Tuning a nanobody against a DUF1330 protein

The target is a bacterial DUF1330 domain-containing protein: MAAYIIFDVEVTKPEMADDYLKLANESLTPFQSKTIVHGGVVEVLEGDWEPERVVVVEFESMEQARQWYMSPAYTKAKDILRRAASCNVILIEGV

The starting nanobody, numbered sequentially along its chain, is: QVQLVESGGGLVQAGDSLRLSCAASGLVEYIGLSGWFRQAPGREREFVASITKRKKRTYGTDSVKGRFAISRDNAKNTMYLQMNSLKPEDTAVYYCAADDLSRESFGWAYWGQGTQVTVSS

Modelled complex:
């Protein structure tokens, strides 16, 4: 079953985020993944959740998604992102 | 297609205050992170302060910390820079800038034409 990692990213210092994007994209190369949402306009229809920028990445499985997220290559990218933004991230199984 | 227009610049004395405004028009729903930059003659443009759209989280450069405050009014599509205790070294053209939430990359997609701030000693 496919799996999805969903990012809610609130960037405050975008010049640092370019380095993140380079490393994050490189870290995905060994994995079968597809980015299906790249920060499109968010319209809040109801509720208290206030996402700023949403990114959704599809993986072949929950295990593939976890392996990427915990990989040394992505961990380097995460350290950069934490200095440039505030994030909430979830992993969810699809159908 | 977002247009940003600054206002509120001028000539003031050291120690004075000014409030800059940045009005946005066009596809304003795509505006996310917004901020201010400045450029003094013969120098590179430098970051001053930024503010996020929803939670209005702010970040400011060290040289203006405690003196400048950024804010935004999303209903009016306007961002502000309150500049207090102005010093001659704050003299610059001030630019507002904004991110485009519809893009895949991060970055300052839109820029105003700038407003001059001159602080005399």
């Amino acid at each position: 079953m496919a799996a999805y990692i969903i990012f809610d990213v609130e960037v405050t210092k975008p010049e640092m985020a370019d380095d993140y994007l380079k490393l994050a994209n490189e870290s995905l190369t060994p994995f079968q993944s597809k980015t299906i949402v790249h920060g499109g306009v968010v319209e809040v229809l109801e509720g208290d959740w206030e996402p700023e920028r949403v990114v959704v990445v599809e993986f072949e499985s929950m295990e593939q998604a976890r392996q990427w997220y915990m990989s040394p290559a992505y961990t380097k990218a995460k350290d950069i992102l934490r200095r440039a933004a505030s994030c909430n991230v979830i992993l969810i199984e699809g159908v | 297609q977002v247009q940003l227009v600054e206002s509120g610049g001028g000539l003031v004395q050291a120690g004075d205050s000014l409030r800059l405004s940045c009005a946005a028009s066009g596809l304003v729903e795509y505006i996310g992170l917004s901020g201010w930059f400045r450029q003094a003659p013969g120098r590179e443009r430098e970051f001053v302060a930024s503010i996020t759209k929803r939670k209005k989280r702010t970040y400011g450069t060290d040289s203006v910390k405690g003196r400048f405050a950024i804010s935004r009014d999303n209903a009016k599509n306007t961002m502000y820079l309150q500049m207090n205790s102005l010093k001659p070294e704050d003299t610059a053209v001030y630019y507002c800038a904004a991110d485009d939430l519809s893009r895949e990359s991060f970055g300052w997609a839109y820029w105003g034409q700038g407003t001059q701030v001159t602080v005399s000693s």

Every structure and binding outcome here is a computed prediction, and none has been measured.

1. If K55R, D99E and L101I are tested together, they should come out about level with the starting design. The binder's Lys55 rests against target Glu10, whereas arginine forms salt bridges with Asp8 and Glu10 and hydrogen-bonds to the Glu50 backbone. Glu99 keeps the aspartate's salt bridge to target Arg53, but Ile101 only grazes that residue, where leucine lay against it. Gains and losses may cancel, and nothing is kept.

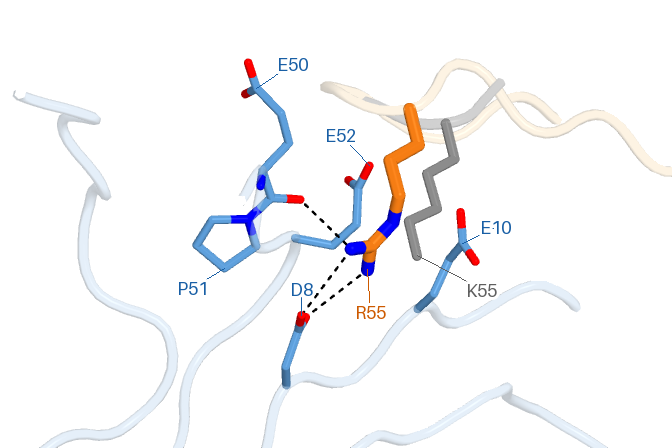
K55R beside target Asp8, Glu10 and Glu50, with the old side chain gray, the new one orange and target residues blue. In every panel, a dashed line is a polar contact in that particular model; the text follows the consensus of the predictions, so the two can differ.

2. Introduce E104Y, S105R and F106Y, and the prediction is an improvement in binding. In the binder's CDR3 loop, Tyr104 lies against target His38, as the glutamate did. Ser105 hardly reached the target, but arginine pairs with Asp18. Tyr106 keeps the phenylalanine's contacts with target Val11, Pro14, Ala17, Leu21 and Arg53, and adds packing and a backbone hydrogen bond to Asp18. Engaging this helix aspartate plausibly helps, though the credit cannot be divided. All three changes are carried forward.

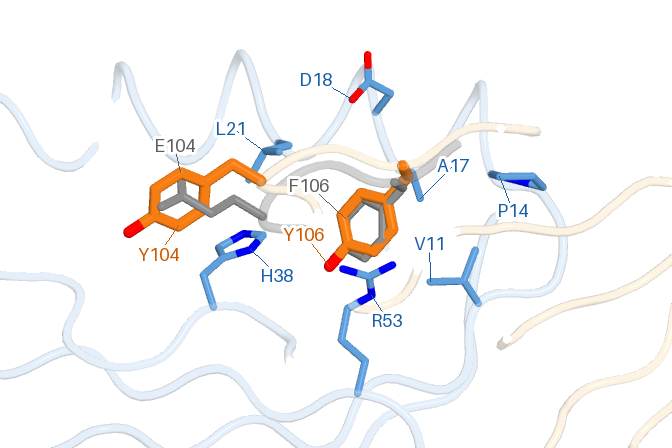
F106Y and E104Y near target Pro14, Asp18, Leu21 and His38.

3. According to the prediction, the K55R and L101I variant binds better than the best design so far. Arg55 again reaches target Asp8, Glu10 and the Glu50 backbone, an acidic patch suited to its broad, positively charged tip. Ile101 keeps the leucine's backbone hydrogen bond to target Gly40 and shifts its packing from Arg53 to Gly40. Both changes are kept. Their different showing in candidate 1 may reflect D99E or the earlier CDR3.

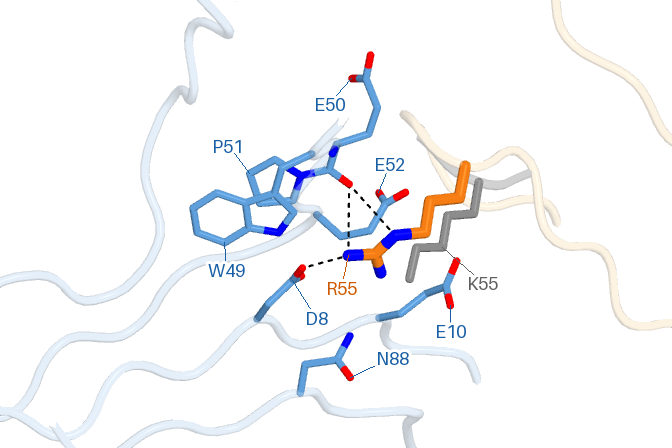
K55R among target Asp8, Glu10, Glu50 and Glu52.

4. The flag on D99F, R103S and R105Y is a large predicted affinity loss. The complex cannot be modelled reliably, so only the old contacts are informative. The binder's Asp99 paired with target Arg53, Arg105 paired with Asp18, and both replaced arginines made backbone hydrogen bonds to Arg53. Neutral rings cannot form those salt bridges, which may account for the loss. The candidate is dropped.

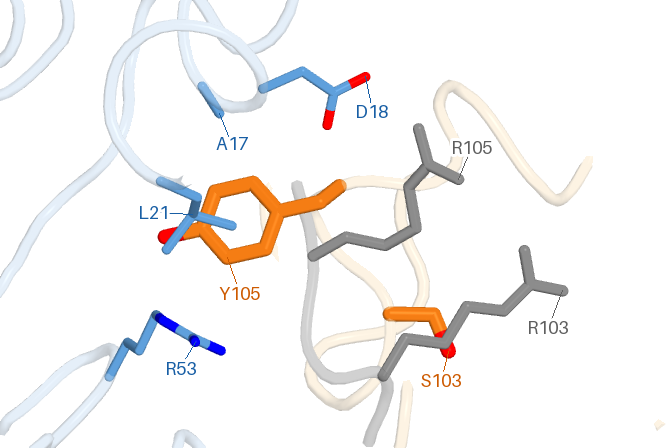
R105Y and R103S near target Asp18, Leu21 and Arg53.

5. The R54N and D99E variant is expected to lose affinity relative to the best design so far. In CDR2, Arg54 paired with target Glu50 and hydrogen-bonded to the Val42 and Pro51 backbones. The shorter asparagine bonds only with Glu50 and Glu52, and neighboring Arg55 loses its salt bridges. Glu99 still pairs with target Arg53, so the loosened CDR2 contacts seem the likelier cause. Neither change is adopted here.

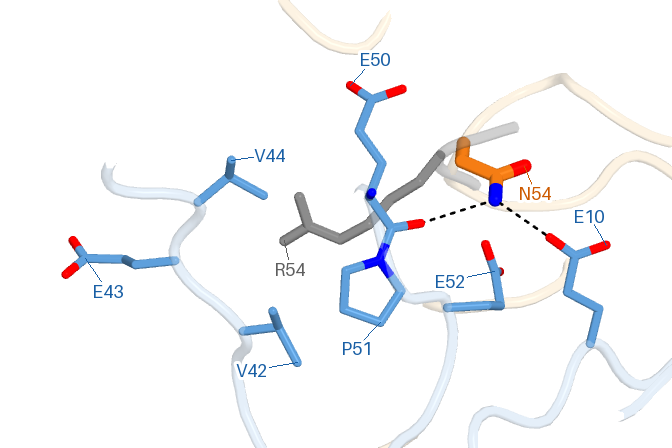
R54N near target Val42, Glu50, Pro51 and Glu52.

6. Carrying Y106H and G107S, the nanobody is predicted to be a much weaker binder than the best design so far. His106 keeps most of the tyrosine's packing and hydrogen-bonds to target Arg53, but lets go of Asp18. Ser107, like glycine, only brushes target Pro14, while the binder's Arg54 loses its salt bridge. A smaller, more polar ring may suit this largely nonpolar site poorly, although the contacts only partly explain so large a drop. Both changes are discarded.

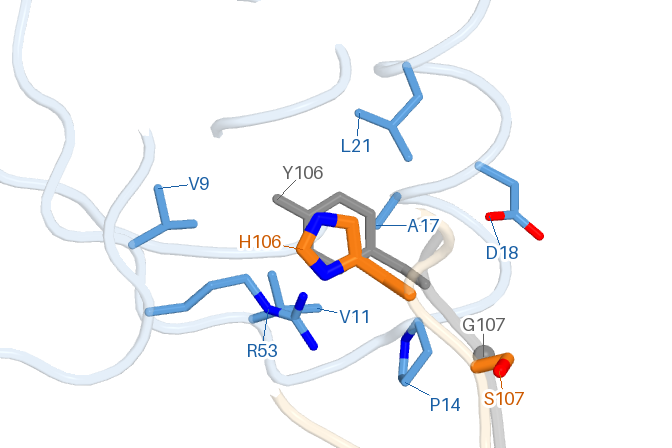
Y106H and G107S near target Pro14, Asp18, Leu21 and Arg53.

7. If L33E, R57K and Y106G are tested, the model expects them to fall far behind the best design so far. No dependable binding arrangement emerges. The binder's Leu33 in CDR1 covered target Val11, Thr12 and Pro14, and Arg57 paired with Glu10. Lysine preserves that charge, but glutamate at 33 puts an acid on a mostly nonpolar surface and glycine at 106 removes the ring entirely. Either could be costly, and nothing is retained.

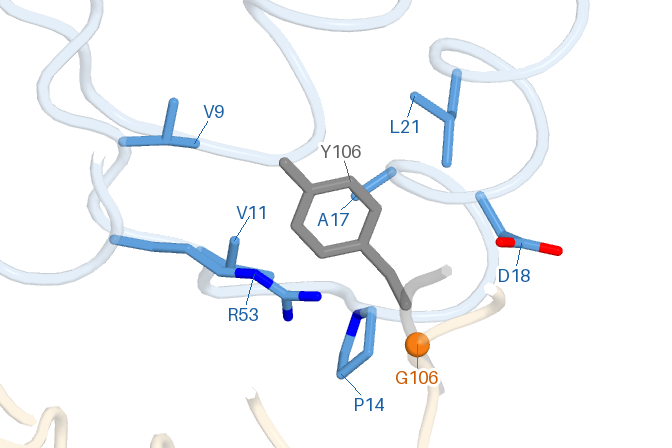
Y106G, laid onto the earlier design's pose, with target Val11, Pro14, Ala17 and Leu21.

8. Introduce L33T and Y106E, and what the model gives is a steep decline in binding. Thr33 still touches target Pro14 and hydrogen-bonds to the Val11 backbone, but covers less than leucine did. Glu106 gives up the tyrosine's packing and merely skims target Asp18, a like charge. The vacated nonpolar site is a likely cause, and the pair is set aside.

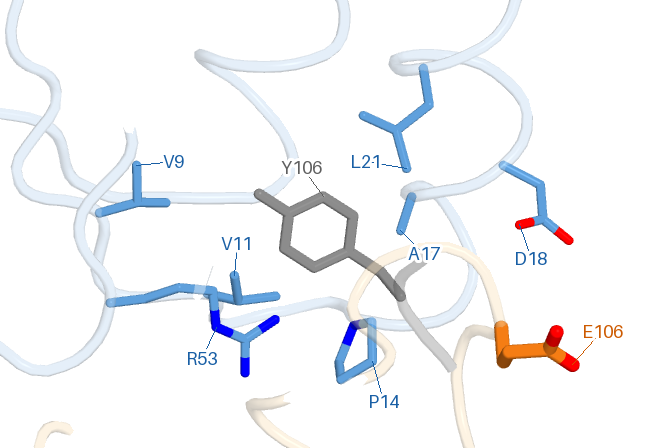
Y106E near target Val11, Pro14, Asp18 and Leu21.

9. According to the prediction, the E29L, T52K and Y106Q variant binds far worse than the best design so far. Its placement on the target is uncertain. The binder's Glu29 lay against target Val41, and Thr52 hydrogen-bonded to Glu10. Lysine might complement that acid but needs much more room, and glutamine lacks the tyrosine's flat packing face. The effects cannot be separated, and none of the changes is kept.

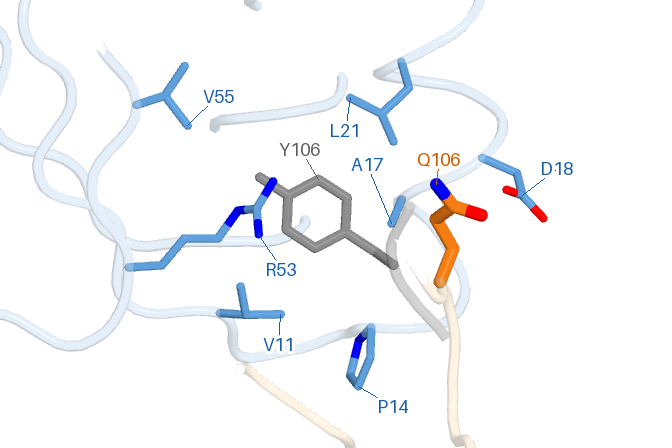
Y106Q near target Val11, Pro14, Leu21 and Arg53.

10. The flag on Y30F and Y106Q is a large computed drop in affinity. Phe30 rests on target Val41 just as tyrosine did, whereas Gln106 retains only Asp18 among the tyrosine's partners. The binder's Arg55 also loses its bond to the target's Glu50 backbone. With position 30 little disturbed, the missing ring at 106 is the more probable cause. The candidate is dropped.

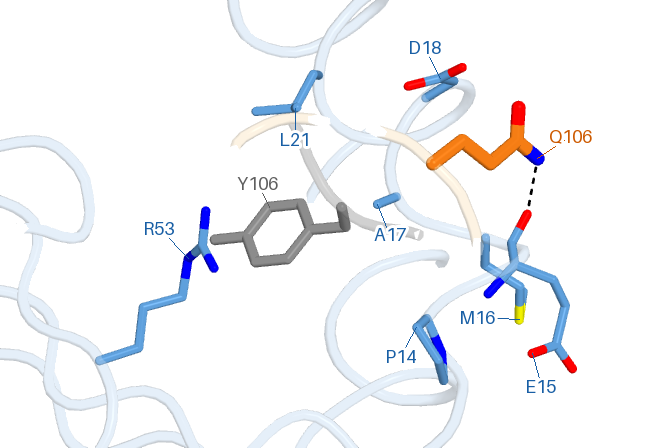
Y106Q with target Pro14, Ala17, Asp18 and Leu21.

11. The S50R, R54E and Y104N variant is predicted to lose much of the affinity of the best design so far. The model finds no trustworthy complex. The binder's Ser50 scarcely met target Thr12, so a bulky arginine there is hard to judge. Glu54 would face target Glu50 and Glu52, presumably exchanging attraction for repulsion, and Asn104 lacks the ring that lay against His38. Nothing is carried forward.

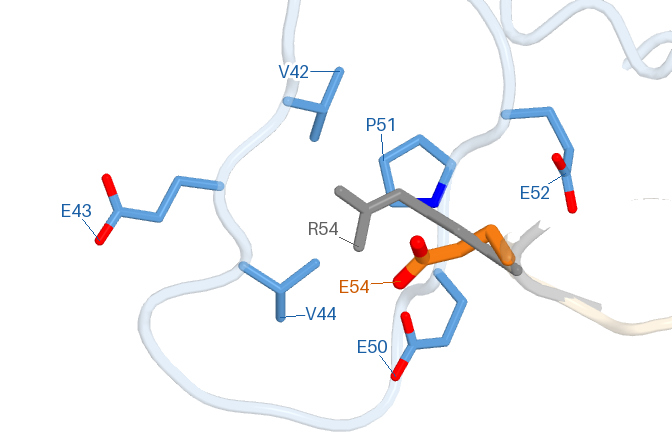
R54E, laid onto the earlier design's pose, beside target Val42, Glu50 and Glu52.

12. Carrying K56G, I101L and G107L, the nanobody is probably a weaker binder than the best design so far, by the model's estimate. Gly56 loses the lysine's faint touch on target Glu52, and Leu107 stays as marginal to Pro14 as glycine was. Leu101 keeps the backbone bond to target Gly40 without the isoleucine's packing, and Arg105 loses its backbone bond to target Arg53. These modest shifts identify no single cause, and the changes are not adopted.

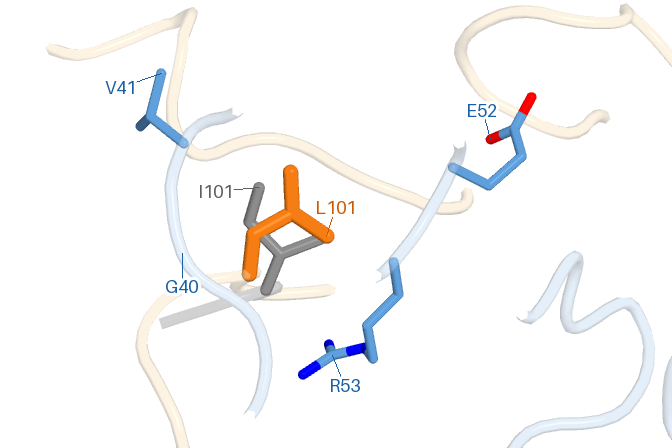
I101L near target Gly40, Val41 and Arg53.

13. If R54S, D99E and I101L are tested, they are predicted to finish far behind the best design so far. Ser54 bonds only to target Glu52, giving up the arginine's reach to Val42, Glu50 and Pro51, although the binder's Lys56 takes over the Glu50 salt bridge. Glu99 keeps its pairing with target Arg53, and Leu101 moves its packing there from Gly40. The binder's Thr52 loses its bond to Glu10. A less well seated CDR2 may contribute, and the set is discarded.

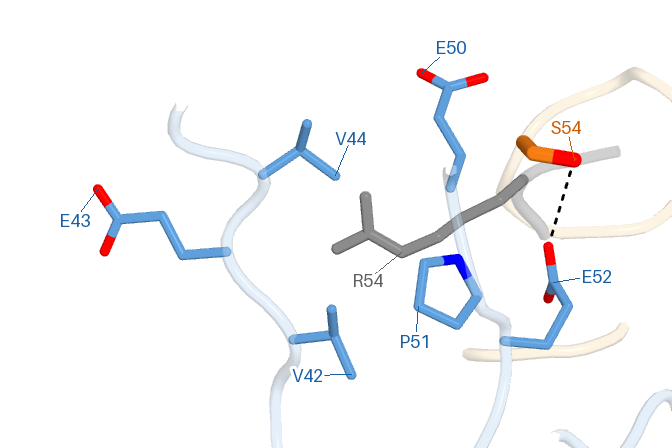
R54S near target Val42, Glu50, Pro51 and Glu52.

14. Introduce T52H and Y59W, and the computed result is a sharp decline in binding. His52 trades the threonine's hydrogen bond to target Glu10 for bonds to the Val11 backbone and Glu52. Trp59 settles on Glu10 and Thr12, where tyrosine had only grazed Lys13. Yet the binder's Arg54 loses its salt bridge and Arg55 its backbone bond to Glu52. The larger rings may gain contacts by displacing their neighbors. Neither is kept.

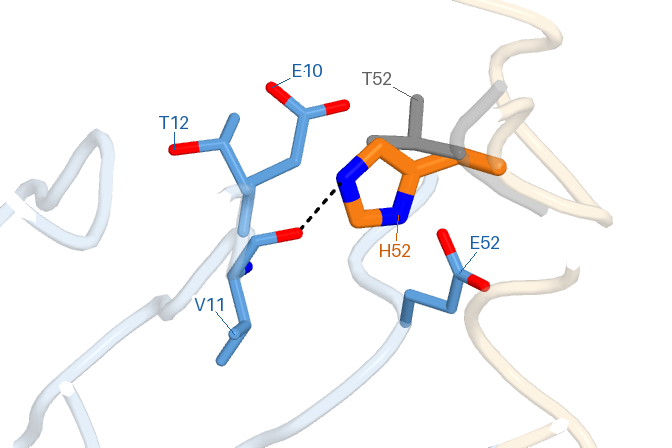
T52H among target Glu10, Val11, Thr12 and Glu52.

15. According to the prediction, the I101V and G107S variant binds about as well as the best design so far. Val101 loses the isoleucine's packing on target Gly40 but keeps the backbone bond, and Ser107 remains at the fringe of Pro14. Both changes seem tolerated, which points to Y106H as the main liability in candidate 6. The best design so far stands.

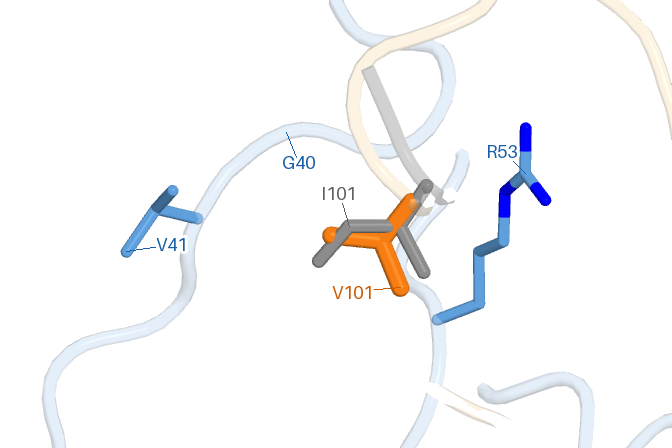
I101V beside target Gly40, Val41 and Arg53.

16. The flag on R54N, K56G and D99E is a predicted affinity gain. Asn54 forgoes the arginine's salt bridge but holds the target's Pro51 backbone and Glu52. Glu99 keeps its pairing with target Arg53 and also reaches Pro14. The binder's Thr52 switches its hydrogen bond from Glu10 to Glu52, and Tyr59 takes up Glu10. Only K56G separates this candidate from candidate 5, yet Gly56, like lysine, hardly meets the target. Glycine may let the loop settle around Asn54, a benefit that would depend on context, since candidate 12 also carried it. All three changes are kept.

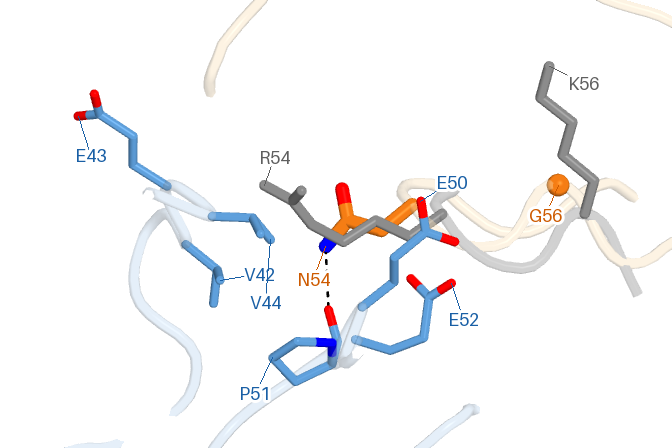
R54N and K56G near target Glu50, Pro51 and Glu52.

17. The E99D and I101L variant is expected to lose affinity relative to the best design so far. The shorter Asp99 still pairs with target Arg53 but no longer reaches Pro14. Leu101 stays against Arg53, exchanging the isoleucine's contact with Val41 for packing and a backbone bond at Gly40. The binder's Trp108 also loses its backbone bond to target Glu15. A looser hold on that helix may explain the decline, and both reversions are dropped.

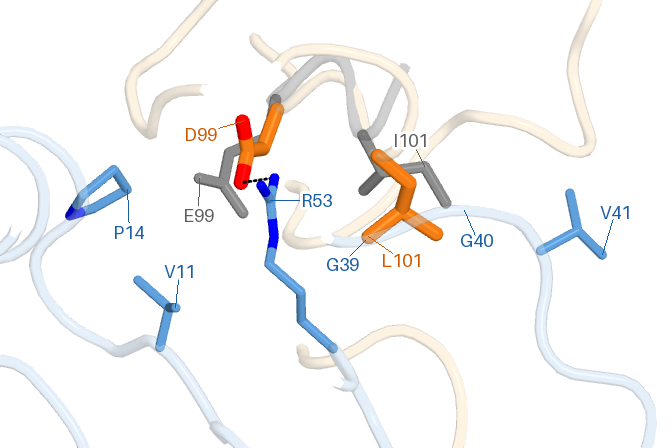
I101L and E99D near target Pro14, Gly40, Val41 and Arg53.

Candidate 16 is the best design overall, with a confidently modelled interface and predicted binding far better than at the start. It carries R54N, K55R, K56G, D99E, L101I, E104Y, S105R and F106Y.

Its sequence is: QVQLVESGGGLVQAGDSLRLSCAASGLVEYIGLSGWFRQAPGREREFVASITKNRGRTYGTDSVKGRFAISRDNAKNTMYLQMNSLKPEDTAVYYCAAEDISRYRYGWAYWGQGTQVTVSS

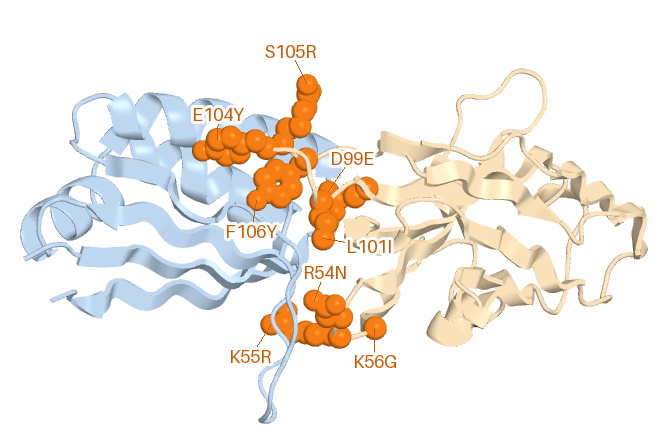
The final complex, with the target pale blue, the binder pale orange and side chains that differ from the start as orange spheres.

The predictions favor a large aromatic residue at binder position 106, spread over target Val11, Pro14, Ala17 and Leu21. Tyrosine serves well, whereas every candidate with histidine, glutamine, glutamate or glycine there fares far worse. Around it, the favored design places Leu33 on target Val11 to Pro14, Tyr30 and Ile101 on Val41, Tyr104 on His38 and Trp108 on Pro14 and Glu15.

The predictions also favor matched charges: binder Arg55 and Arg57 against the acidic patch around target Asp8 and Glu10, Arg105 against Asp18, and an acid at 99 against Arg53. Position 54 suits a hydrogen-bond donor that reaches the target's Pro51 backbone, either arginine or, together with Gly56 and Glu99, asparagine. Although these changes were only tried in combination, the predictions argue against bulk at 52, polar replacements at 33, an acid or serine at 54, and leucine in place of Ile101.